Student: The target is a metallo-beta-lactamase domain-containing protein from Pseudomonadota: MLAYIPDDKIVYTGDILFNGGHPIVWAGPVDNWINACDLMLGWDVDVVVPGHGPITDKSGVRALKHYLEYVKAEARKRYDEGMTLEQAVDDISLKEFNSWTDAERIYVTVNNLYQEFSGDTSPPDSVKLFGLMARYEERQKMLHGGCGPNCGHSHH

The starting minibinder is: QSPAEELLLAGYYMIKQFGEDAFSEEDFREAYRKFRRKVRENGLENNEELQYVERVIEELLEALDQ

Where do they meet?

Tutor: Target residues V127, F130, M133 and A134 form a hydrophobic helical patch, beside loop residues I24 and W26. Around it lie charged D102, E104, R105, D125, R135 and E137. The binder approaches with two helices and their connecting loop. All structures and outcomes here are computed predictions, untested by experiment.

Student: Does E6D in the binder improve recognition of the target?

Tutor: No; predicted recognition is essentially unaffected. In helix 1, the shorter aspartate retains glutamate's salt bridge to target R135, so either acid seems to reach. The parent sequence, our best so far, keeps E6.

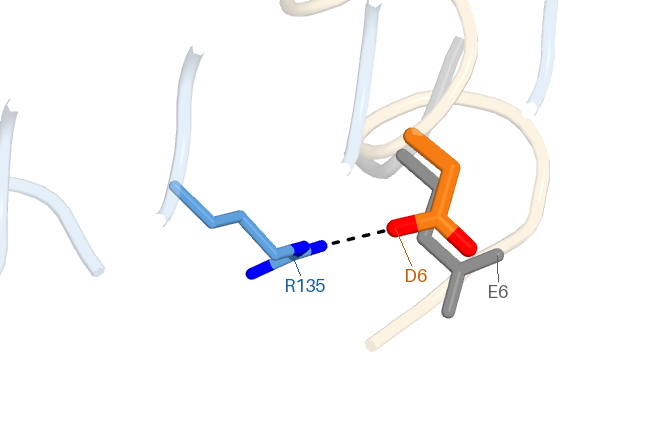
E6D beside target R135, with the old side chain gray, the new one orange and target residues blue. Here and below, any dashes link polar atoms that lie close in one sampled model; a bond that most other predictions lack is treated as absent in the text.

Student: Up, down or flat: how does K16R+E20R affect binding?

Tutor: Up, in the prediction. Binder position 16, in helix 1, keeps its salt bridge to target E137. In the loop, E20 has no steady contact, whereas R20 pairs with target D102, despite nearby positive R105. Binder D21 also gains a salt bridge to R105. The new pairings plausibly help, though the substitutions aren't separated. Both enter the parent sequence.

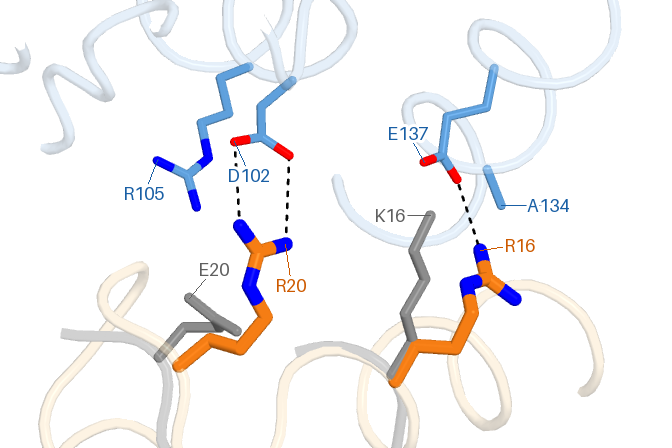
K16R+E20R with target D102, R105 and E137.

Student: What's the verdict on L9Q+Q17D?

Tutor: Unfavourable, with much weaker predicted binding and no reliable placement on the target. In the parent's helix 1, L9 rests against target A134 and R135, while Q17 grazes E104 and R105. Losing a hydrophobic contact or bringing an acid near E104 could each be responsible.

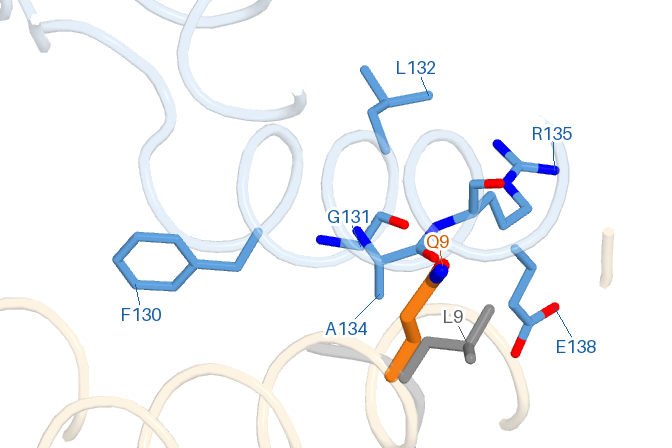
L9Q overlaid on the parent's pose, near target A134 and R135.

Student: Does R20Q improve recognition?

Tutor: No, predicted recognition worsens greatly. Neutral glutamine loses the salt bridge to target D102 and finds no steady partner. Binder L9's contact with A134 and R16's bridge to E137 also disappear, suggesting that R20 helps seat helix 1.

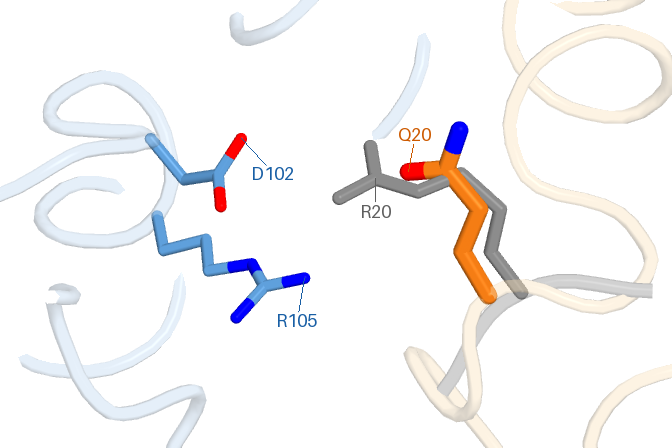
R20Q with target D102 and R105.

Student: Up, down or flat for A31R+K34A?

Tutor: Sharply down, as modelled, with the pose left uncertain. In the parent's helix 2, A31 touches target F130, and K34 only brushes P124, S126 and V127. A bulky, charged arginine may fit poorly against F130, but the loss of lysine could also matter.

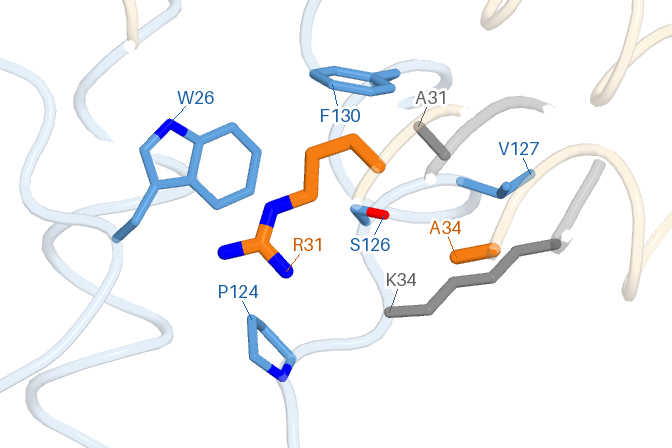
A31R+K34A with target P124, S126, V127 and F130.

Student: What's the verdict on R16F+F23L?

Tutor: Unfavourable: predicted binding weakens. F16 cannot form the salt bridge to target E137, while loop residue L23 still meets W26 and F130. Binder Q17 gains contacts with R105 and F130, but the D21–R105 bridge and A31–F130 contact go. The lost charge pairs are plausible causes, without clearing leucine.

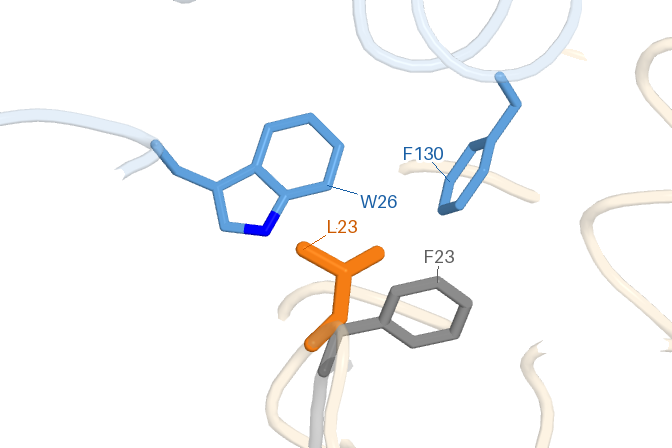
F23L with target W26 and F130.

Student: Does F23V improve recognition?

Tutor: No, it is predicted to be far worse, and no dependable pose emerges. Binder F23 lies against the aromatic rings of target W26 and F130. Valine is hydrophobic too, but probably too short to span them.

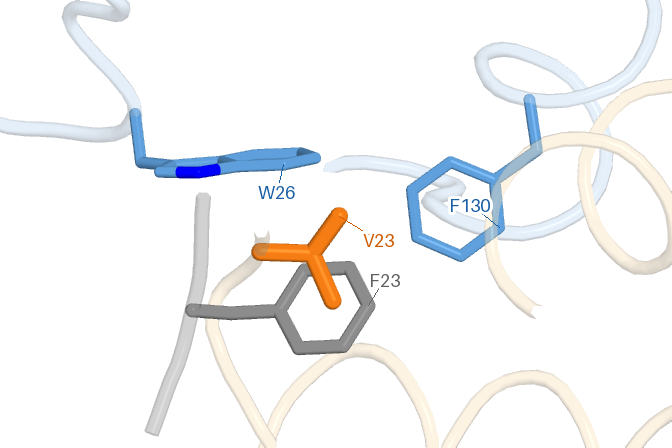
F23V overlaid on the parent's pose, with target W26 and F130.

Student: Up, down or flat for M14P?

Tutor: Far down in the prediction, without a trustworthy binding position. Binder M14 contacts target F130. Proline removes that long side chain and a backbone hydrogen-bond donor, likely distorting helix 1.

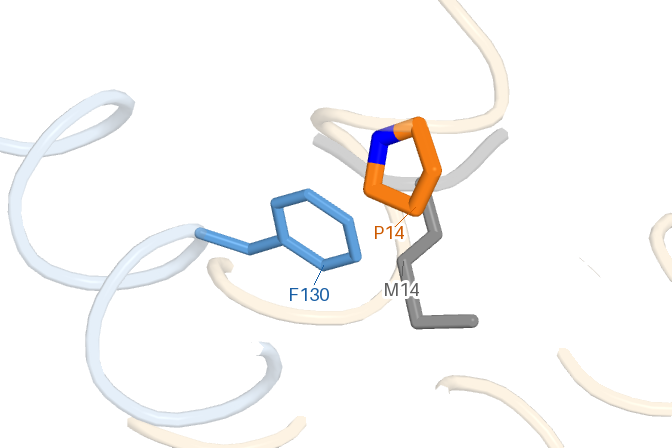
M14P beside target F130.

Student: What's the verdict on A22G?

Tutor: Favourable: predicted binding improves. Both residues only skim the target, alanine near I24, W26 and R105, glycine near D15, F18, I24 and W26. Binder Q17 gains a hydrogen bond to R105, and D21 trades its salt bridge there for a backbone hydrogen bond. Glycine's flexibility may let the loop settle better. G22 joins the parent sequence.

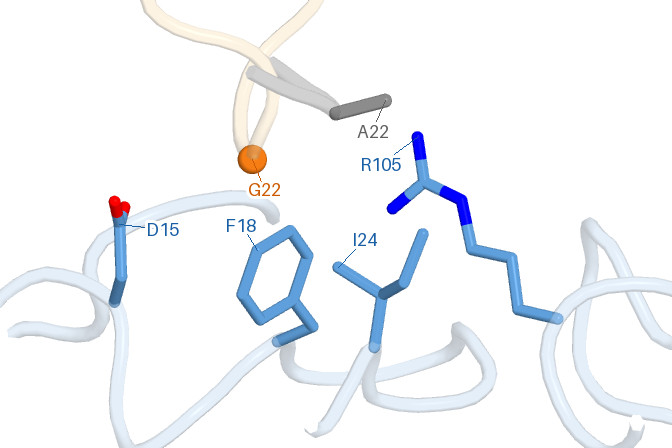
A22G with target D15, F18, I24 and R105.

Student: Does L9R+A10M+R20H improve recognition?

Tutor: No, modelled recognition falls steeply, and the placement becomes unreliable. R9 puts a positive charge where leucine meets target A134 and R135. M10 adds bulk where alanine fits against V127 and F130. H20, shorter and mostly neutral, is a poor substitute in the D102 salt bridge. Any could contribute.

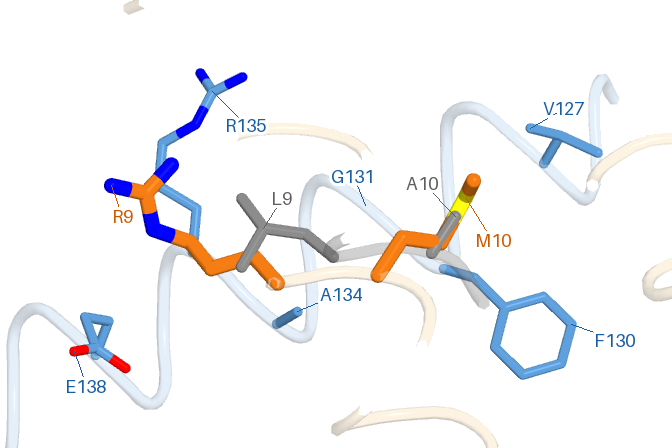
L9R+A10M with target V127, F130, A134 and R135.

Student: Up, down or flat for A10G+Y13L+R16F?

Tutor: Down a long way, by prediction, with no convincing pose. Binder Y13 hydrogen-bonds to target E104 and lies across F130, M133, A134 and E137; leucine lacks its hydroxyl and broad ring. Glycine removes A10's methyl from V127 and F130, and F16 cannot form a salt bridge with E137. The blame can't be divided.

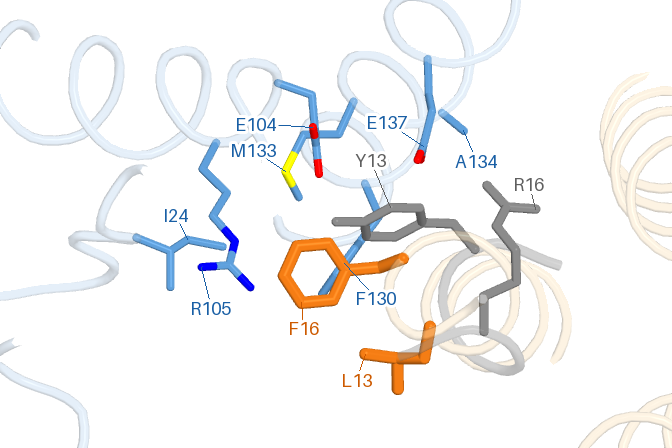
Y13L+R16F with target E104, F130, M133, A134 and E137.

Student: What's the verdict on R16A+R20Y+K38P?

Tutor: Strongly unfavourable for predicted binding, and the binder's position is unresolved. The substitutions remove the positive partners of target E137, D102 and D125, respectively. K38 also leans on V127, and proline may disrupt helix 2.

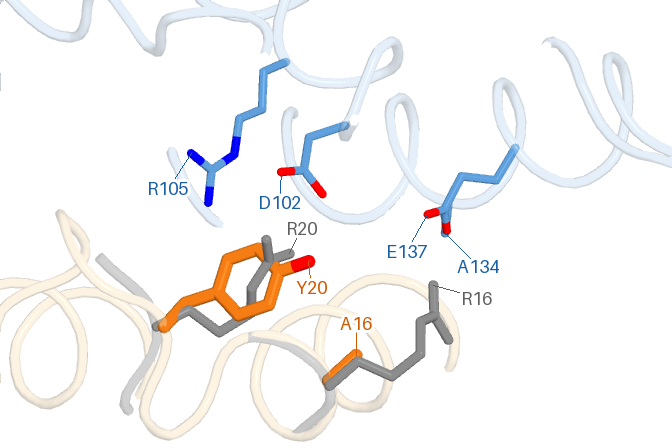
R16A+R20Y overlaid on the parent's pose, with target D102, R105 and E137.

Student: Does Q1D+Q17F improve recognition?

Tutor: No, predicted recognition worsens. At the binder's tip, D1 has only a glancing contact with target R135, where Q1 rests against it. F17 gives up a hydrogen bond to R105 to meet I24, W26 and F130. Binder G22 and F23 gain contacts, but L9–R135, D21–R105 and A31–F130 are lost. The added hydrophobic contact may come at the expense of the surrounding fit.

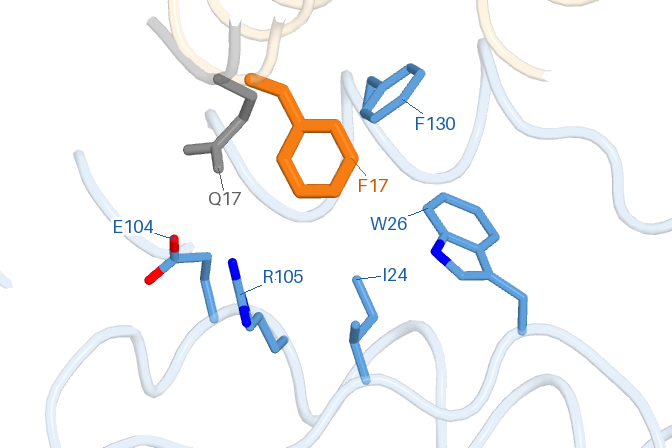
Q17F with target I24, W26, R105 and F130.

Student: Up, down or flat for K34L?

Tutor: Up, as computed. Lysine hardly engages target P124, S126 and V127, whereas leucine nestles against D125 and V127. It probably suits this hydrophobic edge better, and it favours helices too. L34 stays in the parent sequence.

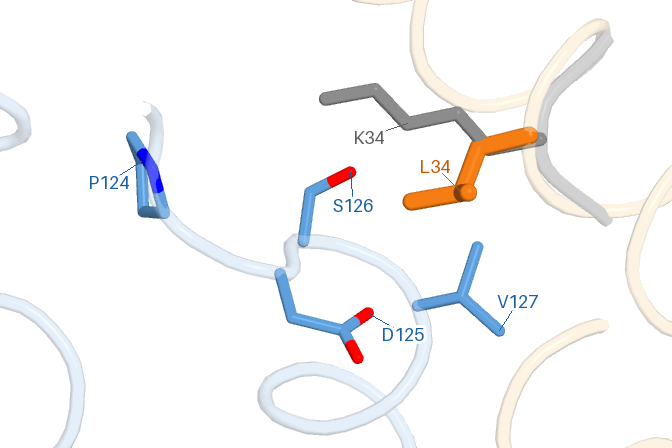
K34L with target P124, D125, S126 and V127.

Student: What's the verdict on F18R+F23M+F35Y?

Tutor: Favourable: binding is predicted to improve. Binder position 18, in the loop, has no steady contact before or after. M23 retains target W26 and F130 but not I24, and Y35, in helix 2, keeps V127. Backbone hydrogen bonds appear between binder R20 and target R105, and binder D21 and target W26. Meanwhile L9, A10 and D21 lose contact with target A134, V127 and F18, respectively. A reseated loop may explain the gain, but no single substitution earns the credit. All are carried forward.

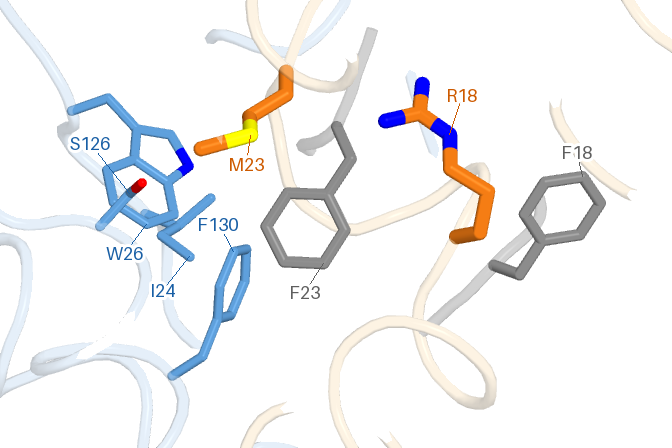
F18R+F23M with target I24, W26 and F130.

Student: Does M23V improve recognition?

Tutor: No, predicted recognition is much poorer. Valine keeps target F130 but loses W26, and the R20–R105 and D21–W26 backbone hydrogen bonds vanish. Binder D21 turns to H52 and A10 regains V127, apparently without compensating. As with F23V, reach seems to matter.

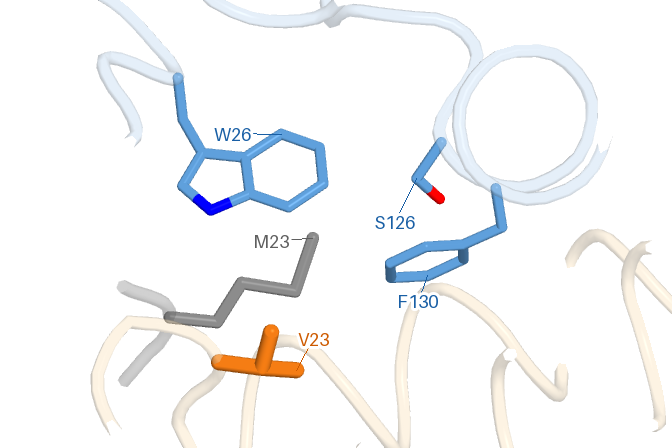
M23V with target W26, S126 and F130.

Student: Up, down or flat for E6K+M14I+Q17N?

Tutor: Well down in the prediction, with no credible pose. K6 would face target R135 with a like charge instead of a salt bridge. Branched I14 may fit F130 less well than methionine, and N17 shortens a residue only lightly touching R105 and E137. The charge reversal is a likely suspect, though not isolated.

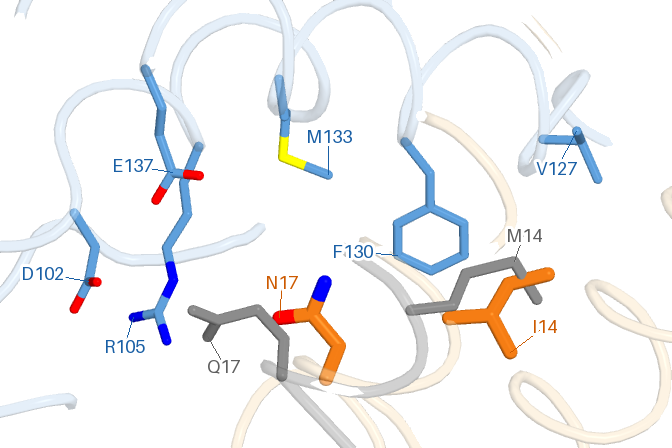
M14I+Q17N overlaid on the parent's pose, with target R105, F130 and E137.

Student: What's the verdict on R20S?

Tutor: Unfavourable, with far weaker predicted binding. Serine loses the salt bridge to target D102 and the backbone hydrogen bond to R105, and binder D21 releases W26. Like R20Q, this suggests that a long, positive side chain anchors the loop.

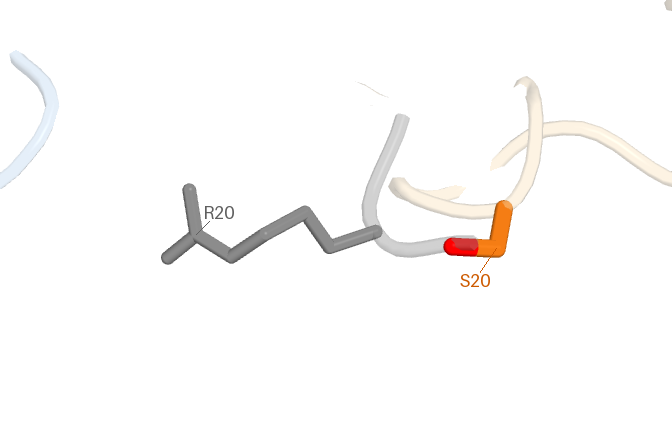
R20S with the parent overlaid on the variant's pose, and no target residue close enough to draw.

Student: Does Y13D+A31Y improve recognition?

Tutor: No, computed recognition drops heavily, and the docking is uncertain. D13 replaces the ring covering target F130, M133 and A134 with an acid near E104 and E137. Y31 adds bulk where alanine just brushes S126, V127 and F130. Repulsion, lost packing and crowding are all possible.

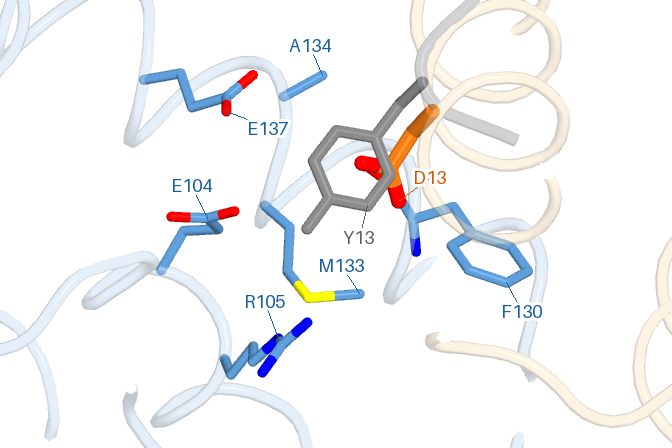
Y13D overlaid on the parent's pose, with target E104, F130, M133, A134 and E137.

Student: Which design comes out best?

Tutor: The one carrying K16R+F18R+E20R+A22G+F23M+K34L+F35Y. It has a confidently modelled interface and is predicted to bind far better than the start: QSPAEELLLAGYYMIRQRGRDGMSEEDFREAYRLYRRKVRENGLENNEELQYVERVIEELLEALDQ

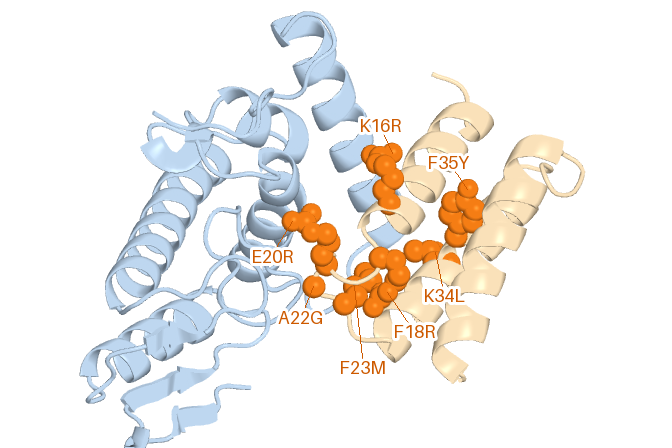
The final complex, with the target pale blue, the binder pale orange and side chains changed from the start as orange spheres.

Student: So what does this target want from a binder?

Tutor: The predictions favour a hydrophobic centre with matched charges around it. Target F130 is covered by binder A10, Y13, M14 and M23, with Y13 also hydrogen-bonding to E104. Position 23 needs a hydrophobic side chain long enough to reach W26, such as methionine or phenylalanine. Leucine at 34 and an aromatic at 35 cover V127, while glycine suits loop position 22.

At the rim, they favour arginine at 20 for target D102, positive residues at 16 and 38 for E137 and D125, and either acid at 6 for R135.

The clearest things to avoid are glutamine or serine at 20, valine at 23 and proline at 14. Bulk at 10 or 31, polar residues at 9, replacing Y13 and removing the other rim charges also look risky, but that evidence comes only from combined substitutions.